# Fitting a helical minibinder to a DUF3151 domain-containing protein

The site on this DUF3151 domain-containing protein from Actinomycetes posed a problem of mixed chemistry. Its helices presented small alanines and a glycine among bulkier hydrophobic residues, bordered by both glutamates and arginines. A 70-residue minibinder had to cover that uneven nonpolar surface while accommodating charges of either sign.

Target sequence: MESYAYARTGYHRGLDALRRSGWKGHGPVPWEHEPNRGFLRALHALARAAQAIGEQDEYERCTQFLKDSSPAAAQTLG

Starting binder sequence: QNNEEPGEVEKLLELAIEALIDYAEDVAESGDPEAIKQAIEQIIEFLELFRKIIERLARRIRKLRKKKQD

All structures and binding outcomes described here were predicted by computation, and none was measured. Each round applied mutations to the incumbent, the best design up to that point.

## Round 1: p.Leu12Lys/p.Gln42Asn/p.Leu49Phe

The computed result for p.Leu12Lys/p.Gln42Asn/p.Leu49Phe was weaker binding, and the starting design stayed. Binder Leu12, in helix 1, had rested against target Arg48 and Ala49. In helix 2, Gln42 had met target Phe39, and Leu49 target Arg61 and Cys62. The variant could not be placed reliably, so repulsion at the lysine and crowding at the phenylalanine remained conjectures.

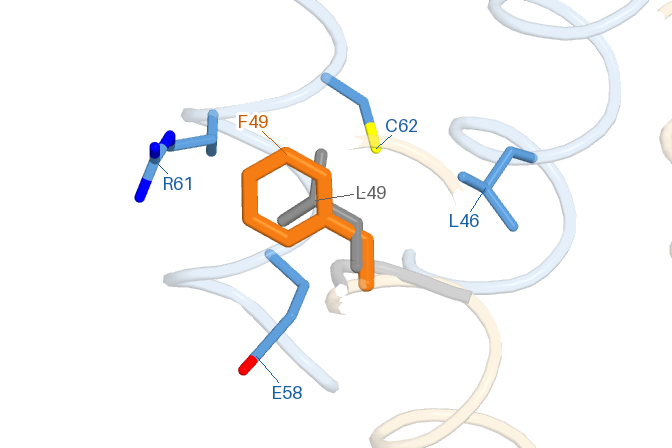
The p.Leu49Phe mutation overlaid on the earlier pose, with the old side chain gray, the new one orange, and target Leu46, Glu58, Arg61 and Cys62 blue. In every panel, a dashed line is a polar contact in that particular model; the text counts only contacts that most of the models share.

## Round 2: p.Leu15Phe/p.Ala16Ser/p.Tyr23Arg

With p.Leu15Phe/p.Ala16Ser/p.Tyr23Arg introduced, the prediction showed looser binding, and the set was dropped. In binder helix 1, Leu15 had only grazed target Ala45, but Ala16 had sat against target Ala42, Ala45 and Leu46, and Tyr23 had covered target Asn36, Gly38 and Phe39. No dependable complex emerged. A new hydroxyl and a charge may have suited this uncharged surface poorly.

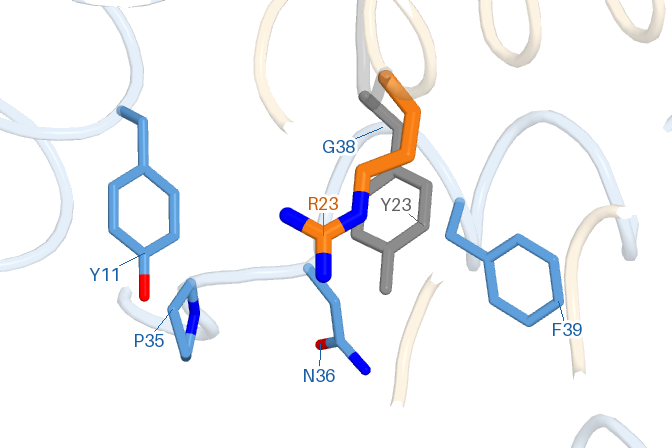
The p.Tyr23Arg mutation overlaid on the earlier pose, beside target Asn36, Gly38 and Phe39.

## Round 3: p.Lys37Glu/p.Gln42Asn/p.Lys52Arg

Introduced into helix 2, p.Lys37Glu/p.Gln42Asn/p.Lys52Arg improved predicted affinity and gave a new incumbent. Binder Arg52 added a salt bridge to the lysine's contact with target Glu58, a plausible benefit despite the like charge of target Arg61 nearby. Binder Asn42 still met target Phe39, and position 37 remained without a lasting contact. The binder also shifted, bringing its Leu49 against target Phe65.

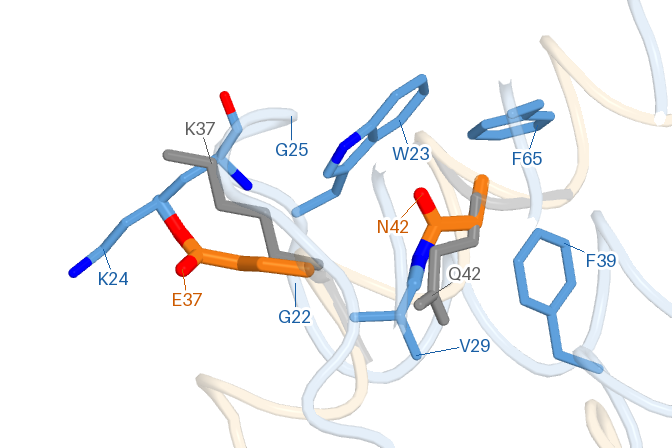
The p.Gln42Asn/p.Lys37Glu mutations with target Trp23, Lys24 and Phe39, the old binder overlaid on the new pose.

## Round 4: p.Val9Ala/p.Ala19Asp

The p.Val9Ala/p.Ala19Asp variant's modelled grip was tighter, and both helix 1 mutations were kept. Binder Ala9 sat on target Ala49, whereas valine had touched target Ala52 and Ile53. Binder Asp19 retained contact with target Arg41 and Ala42, without a salt bridge. The smaller residue at position 9 may have let the binder resettle, as its Gln38 gained a hydrogen bond to the target Pro28 backbone and its Glu45 one to target His26.

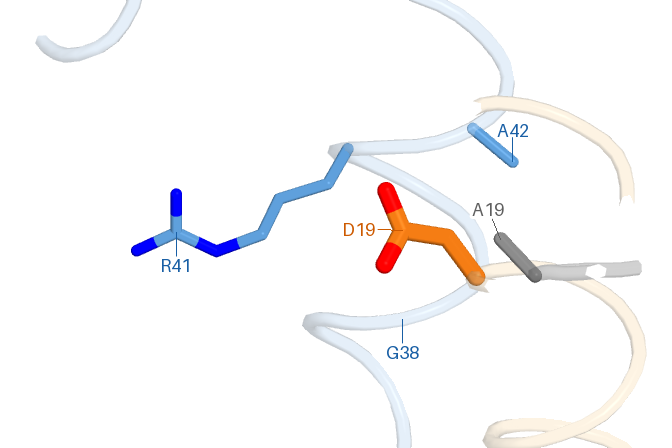
The p.Ala19Asp mutation beside target Gly38, Arg41 and Ala42.

## Round 5: p.Phe50Ile/p.Arg56Asn

Due to p.Phe50Ile/p.Arg56Asn, the predicted interaction was undermined, and the incumbent stood. In binder helix 2, Ile50 still reached target Leu46, while Asn56 replaced the salt bridge to target Glu55 with a hydrogen bond. The binder moved and lost both hydrogen bonds gained in round 4. Either reduced hydrophobic bulk or the missing charge could have contributed.

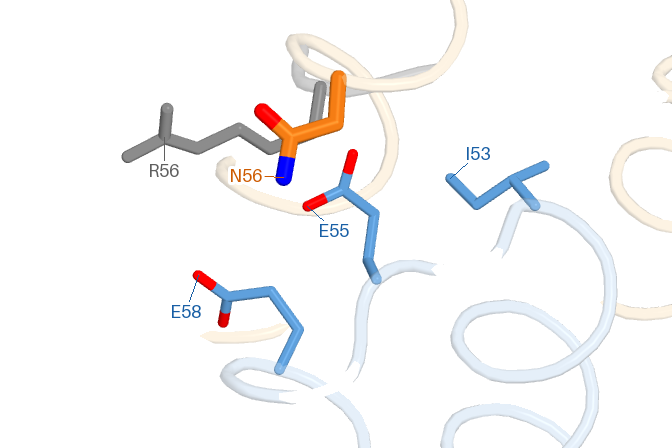
The p.Arg56Asn mutation with target Ile53, Glu55 and Glu58.

## Round 6: p.Ala9Thr/p.Leu47Gln

The pair p.Ala9Thr/p.Leu47Gln greatly weakened computed affinity and was discarded. In a shifted pose, binder Thr9 touched target Ile53 as well as Ala49, and binder Gln47 newly reached target Tyr11. These added contacts did not explain the loss. Replacing a helix 2 leucine with a polar residue may have disturbed the binder's own packing.

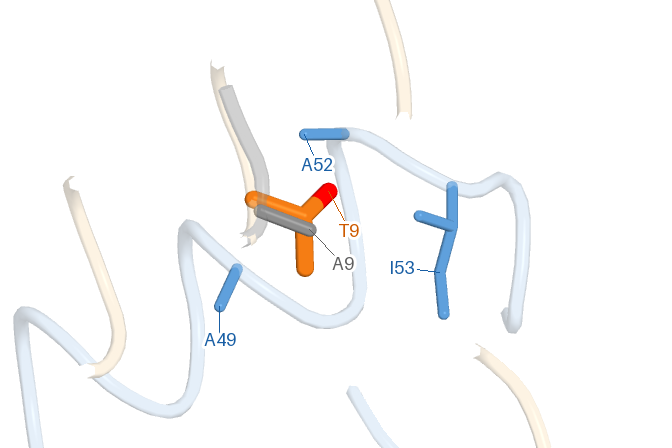
The p.Ala9Thr mutation with target Ala49, Ala52 and Ile53, the old binder overlaid on the new pose.

## Round 7: p.Glu41Gly/p.Glu48Arg

Computation for p.Glu41Gly/p.Glu48Arg gave tighter binding, and the pair was carried forward. Neither helix 2 position held a consistent target contact before or after. Elsewhere, binder Glu5 gained a backbone-to-backbone hydrogen bond with target Ala52, while binder Glu45 lost its bond to target His26. The benefit seemed indirect, perhaps arising from altered charge or helix geometry.

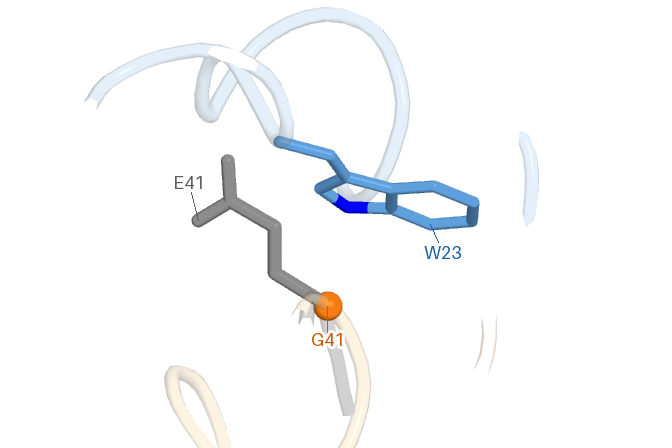
The p.Glu41Gly mutation with target Trp23, the old binder overlaid on the new pose.

## Round 8: p.Glu5Arg/p.Tyr23Trp

Once p.Glu5Arg/p.Tyr23Trp was introduced, predicted binding tightened, and this variant became the incumbent. Binder Arg5, in the N-terminal loop, preserved the backbone bond to target Ala52. Binder Trp23 covered target Asn36, Gly38 and Phe39, giving up the tyrosine's contact with target Pro35 but hydrogen bonding to Asn36. An indole, with its broad face and NH donor, plausibly suited this partly polar patch. Binder Asn42 also bonded to the target Gly27 backbone, and binder Arg60 formed a salt bridge with target Glu55.

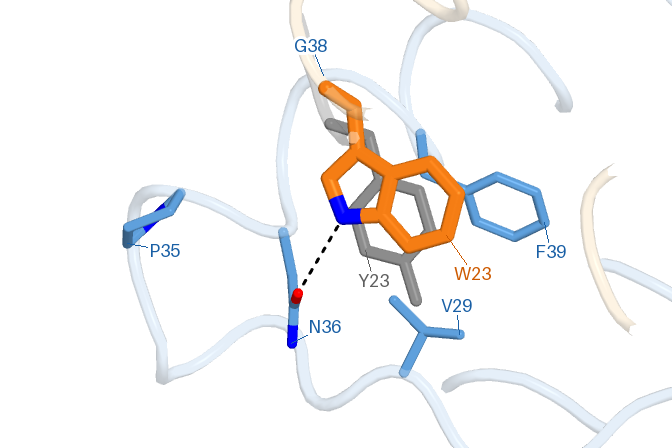
The p.Tyr23Trp mutation among target Val29, Pro35, Asn36, Gly38 and Phe39.

## Round 9: p.Ala16Pro/p.Leu20Val

Placed in helix 1, p.Ala16Pro/p.Leu20Val severely compromised expected affinity and was not retained. Binder Ala16 had lain against target Ala42, and binder Leu20 against target Phe39. The variant had no trustworthy bound arrangement. Proline lacks a backbone NH and valine favors helices less than leucine does, so the helix itself may have suffered.

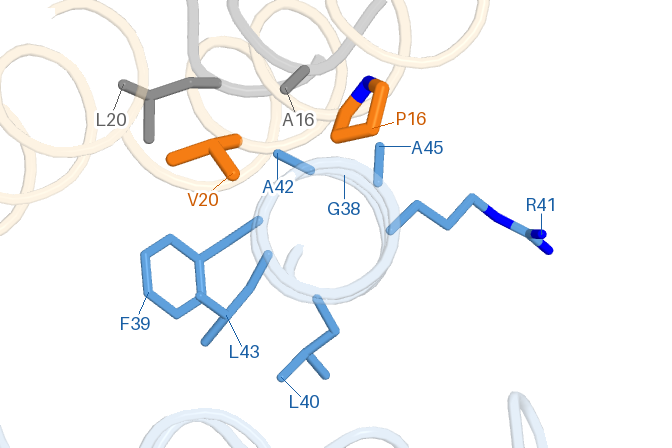
The p.Ala16Pro/p.Leu20Val mutations overlaid on the earlier pose, near target Phe39, Ala42 and Ala45.

## Round 10: p.Ala9Val/p.Leu57Tyr

The p.Ala9Val/p.Leu57Tyr variant's predicted grip was looser, leaving the incumbent in place. Binder Val9 touched target Ile53 instead of Ala49, while Tyr57 in helix 2 met that same isoleucine, as leucine had. The binder's loop lost its Glu4 contact with target Ile53 and its Arg5 bond to target Ala52, suggesting that added bulk had displaced it.

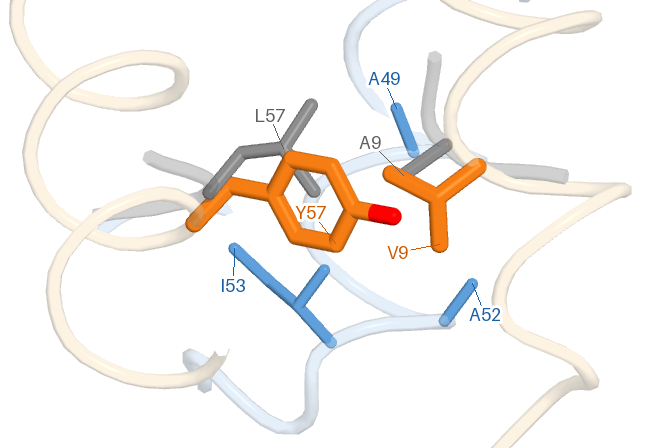
The p.Ala9Val/p.Leu57Tyr mutations with target Ala49, Ala52 and Ile53.

## Round 11: p.Asn2Lys/p.Asp19Pro

Through p.Asn2Lys/p.Asp19Pro, the modelled interaction was reinforced, and both mutations were adopted. Loop position 2 had no stable contact in either form. Binder Pro19 kept the aspartate's contact with target Gly38 but not Ala42. Along helix 1, Glu8 gained a salt bridge to target Arg48, Trp23 reached target Val29, and Asp26 met target Pro35. Although proline usually disrupts helices, here it may have adjusted the helix's path favorably.

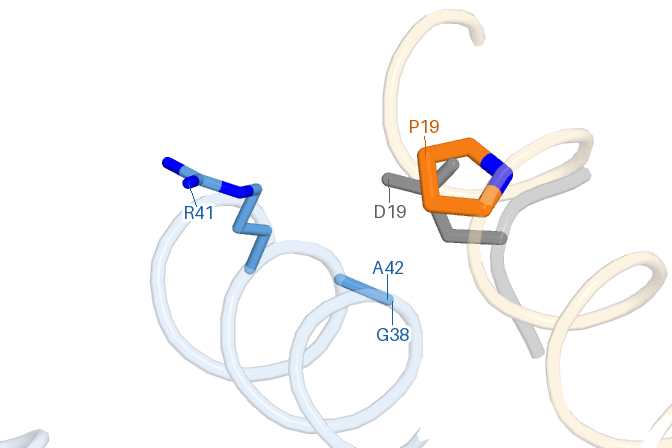
The p.Asp19Pro mutation beside target Gly38, Arg41 and Ala42.

## Round 12: p.Leu15Glu/p.Pro19Asp/p.Pro33Gly

The set p.Leu15Glu/p.Pro19Asp/p.Pro33Gly weakened predicted affinity and was dropped. Binder positions 15 and 33 had no regular target partners, and the restored Asp19 touched target Ala42 instead of Gly38. The recently gained contacts with target Val29 and Pro35 disappeared, supporting the inference that Pro19 helped position the end of helix 1.

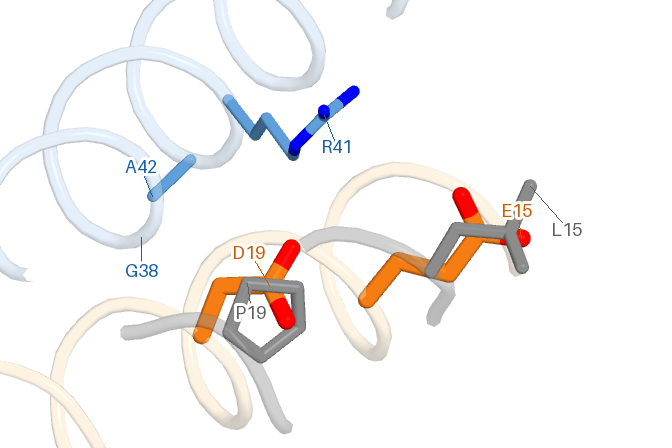
The p.Pro19Asp/p.Leu15Glu mutations with target Gly38, Arg41 and Ala42.

## Round 13: p.Leu13Arg/p.Ile53Leu

Computed binding for p.Leu13Arg/p.Ile53Leu was far weaker, so the incumbent remained. In helix 1, Arg13 gave up the leucine's contact with target Ala49. In helix 2, binder Ile53 had fitted against target Leu46, Ala50 and Glu58; leucine left Glu58 and added target Ala49, Ile53 and Glu55. The binder's loop also lost its hold on target Ala52 and Ile53. A charge on the nonpolar face, altered branching, or both may have spoiled the fit.

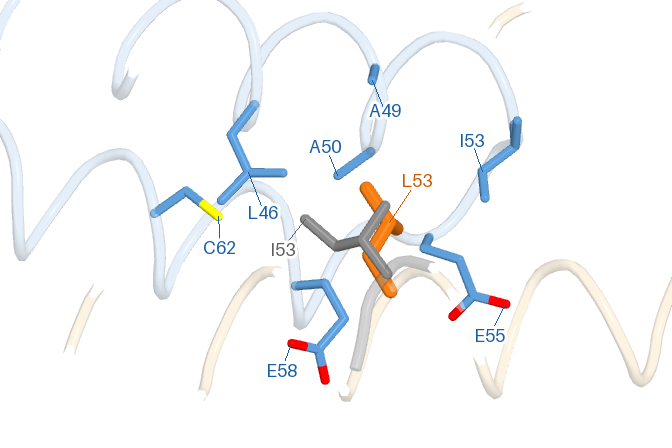
The binder's p.Ile53Leu mutation among target Leu46, Ala49, Ala50, Ile53, Glu55 and Glu58.

## Round 14: p.Leu20Phe/p.Ala24Val/p.Pro33Gly

With p.Leu20Phe/p.Ala24Val/p.Pro33Gly introduced, predicted binding held about steady, and the incumbent was kept. Binder Phe20 met target Phe39 as leucine had, while binder positions 24 and 33 made no persistent contact. Binder Trp23 lost touch with target Gly38, but position 20 appeared to tolerate a larger hydrophobic residue.

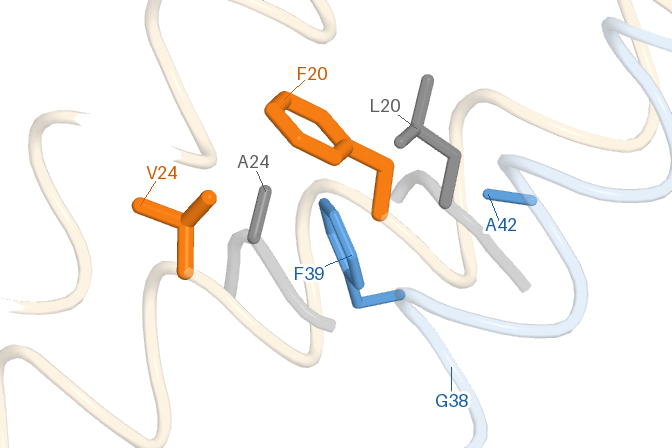
The p.Leu20Phe/p.Ala24Val mutations near target Gly38, Phe39 and Ala42.

## Round 15: p.Glu4Ser/p.Pro33Gly

Introduced into the binder, p.Glu4Ser/p.Pro33Gly roughly conserved expected affinity and was not carried forward. Loop residue Glu4 had leaned on target Ile53, whereas serine only brushed target Ala52 and Ile53. Binder position 33 again had no steady partner. The glutamate's contact therefore seemed dispensable.

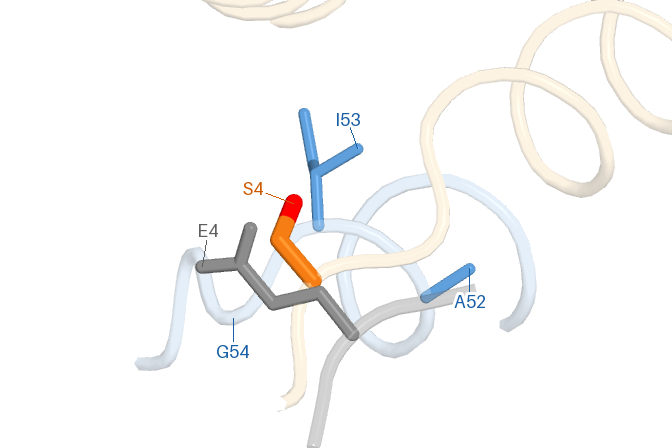
The p.Glu4Ser mutation beside target Ala52, Ile53 and Gly54.

## Round 16: p.Gly41Asn/p.Ile53Phe

The p.Gly41Asn/p.Ile53Phe variant's computed grip was much looser, and it was set aside. Binder Asn41 rested on target Gly25, which glycine had scarcely reached. Binder Phe53 kept target Leu46 and Ala50 but exchanged target Glu58 for Ala49 and Ile53. Farther away, binder Phe46 lost target Phe39, and binder Trp23 lost target Val29. The ring may have fitted poorly enough to disturb distant packing, though its effect was not isolated.

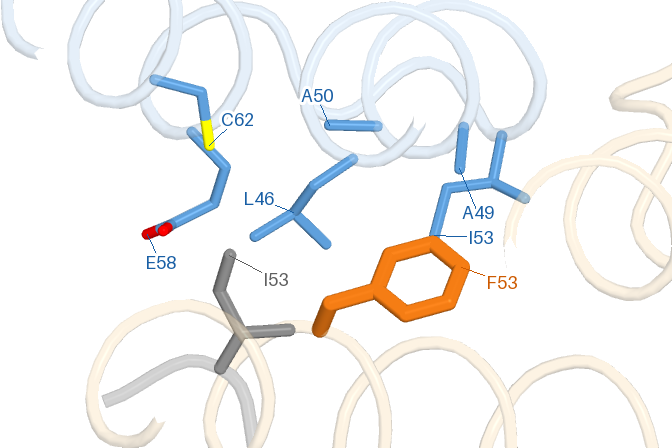
The binder's p.Ile53Phe mutation among target Leu46, Ala49, Ala50, Ile53 and Glu58.

## Round 17: p.Glu4Ser/p.Leu64Ile

Under p.Glu4Ser/p.Leu64Ile, the predicted interaction was essentially undisturbed, and the incumbent stayed. Binder Ser4 again skimmed target Ala52 and Ile53, and position 64, late in helix 2, engaged nothing consistently. The salt bridge from binder Glu8 to target Arg48 vanished, suggesting that it had contributed little.

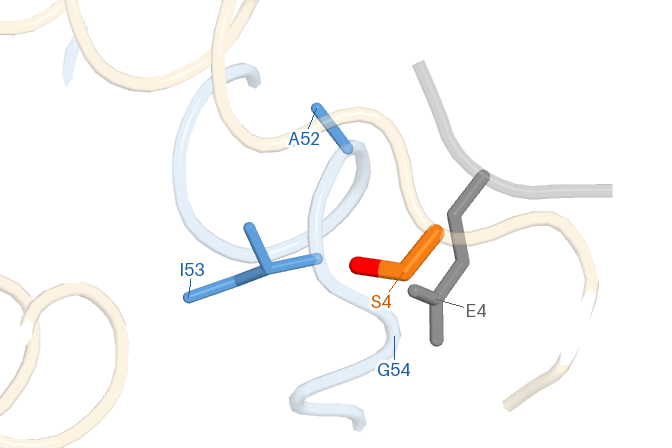
The p.Glu4Ser mutation with target Ala52, Ile53 and Gly54.

## Round 18: p.Asp26Ser/p.Arg56Ala

The pair p.Asp26Ser/p.Arg56Ala left modelled affinity about as it was and was not adopted. Binder Ser26 kept only a faint contact with target Pro35. Binder Ala56 still touched target Glu55 but could not form a salt bridge. Binder Arg60, also paired with that glutamate, may have made the lost bridge redundant.

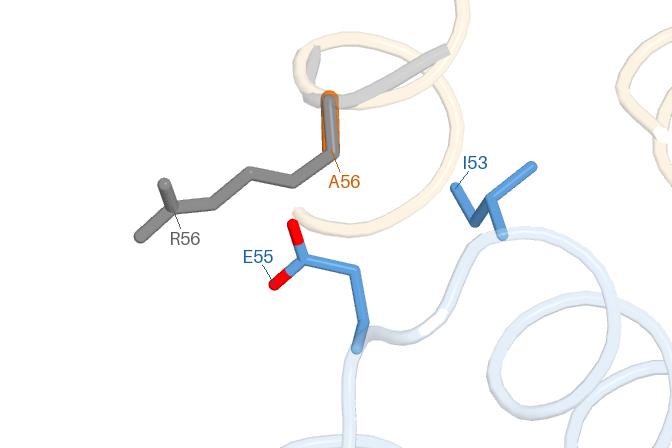
The p.Arg56Ala mutation beside target Ile53 and Glu55.

## Round 19: p.Glu8Met/p.Leu20His

The computed result for p.Glu8Met/p.Leu20His was far weaker binding, and the incumbent stood. Binder Glu8 had paired with target Arg48 and binder Leu20 had rested on target Phe39, but the variant's placement was uncertain. Because that salt bridge had seemed expendable in round 17, a polar histidine at a hydrophobic contact was the likelier cause.

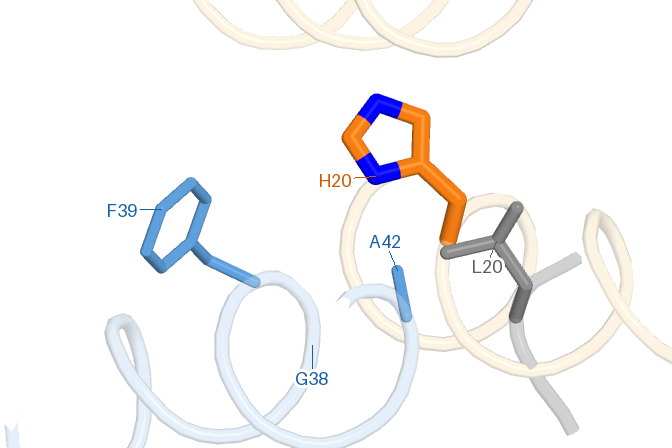
The p.Leu20His mutation overlaid on the earlier pose, near target Gly38, Phe39 and Ala42.

## The final design and what the predictions favored

The best design came from round 11. It had a confidently modelled interface and was predicted to bind far better than the start, from which it differed by p.Asn2Lys/p.Glu5Arg/p.Val9Ala/p.Ala19Pro/p.Tyr23Trp/p.Lys37Glu/p.Glu41Gly/p.Gln42Asn/p.Glu48Arg/p.Lys52Arg.

Final binder sequence: QKNERPGEAEKLLELAIEPLIDWAEDVAESGDPEAIEQAIGNIIEFLRLFRRIIERLARRIRKLRKKKQD

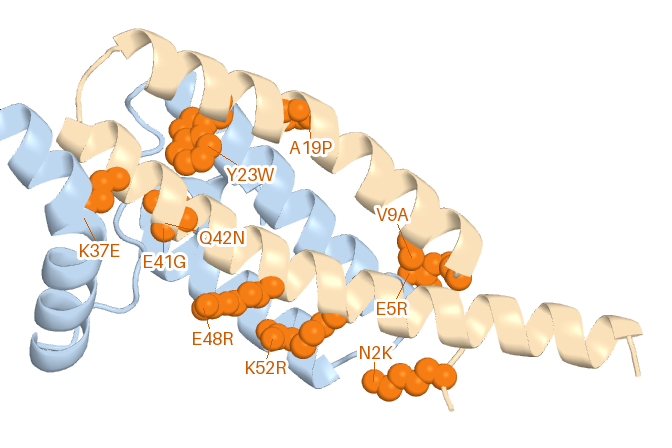
The whole final complex, with the target pale blue, the binder pale orange, and side chains that differ from the start as orange spheres.

The predictions favored a hydrophobic face spanning both binder helices. In helix 1, Ala9, Leu12 and Leu13 gathered around target Ala49, Ala16 met target Ala42, and leucine or phenylalanine at position 20 covered target Phe39. In helix 2, Phe46, Phe50 and Ile53 converged on target Leu46, while Leu49 lay against target Cys62 and Phe65.

Around that core, the favored binder had Pro19 against target Gly38, Trp23 hydrogen bonded to target Asn36, and Asn42 bonded to the target Gly27 backbone. Its Arg52 and Arg60 paired with target Glu58 and Glu55, and its loop backbone held target Ala52. The charged side chains at binder positions 4, 26 and 56 appeared replaceable.

The predictions disfavored variants with valine or threonine at binder position 9, positive charge at 12, 13 or 23, serine or proline at 16, valine or histidine at 20, and leucine or phenylalanine at 53. Since mutations always came in groups, each preference remained an inference. Overall, the predictions favored preserving the shape of the nonpolar core and refining the contacts at its edges.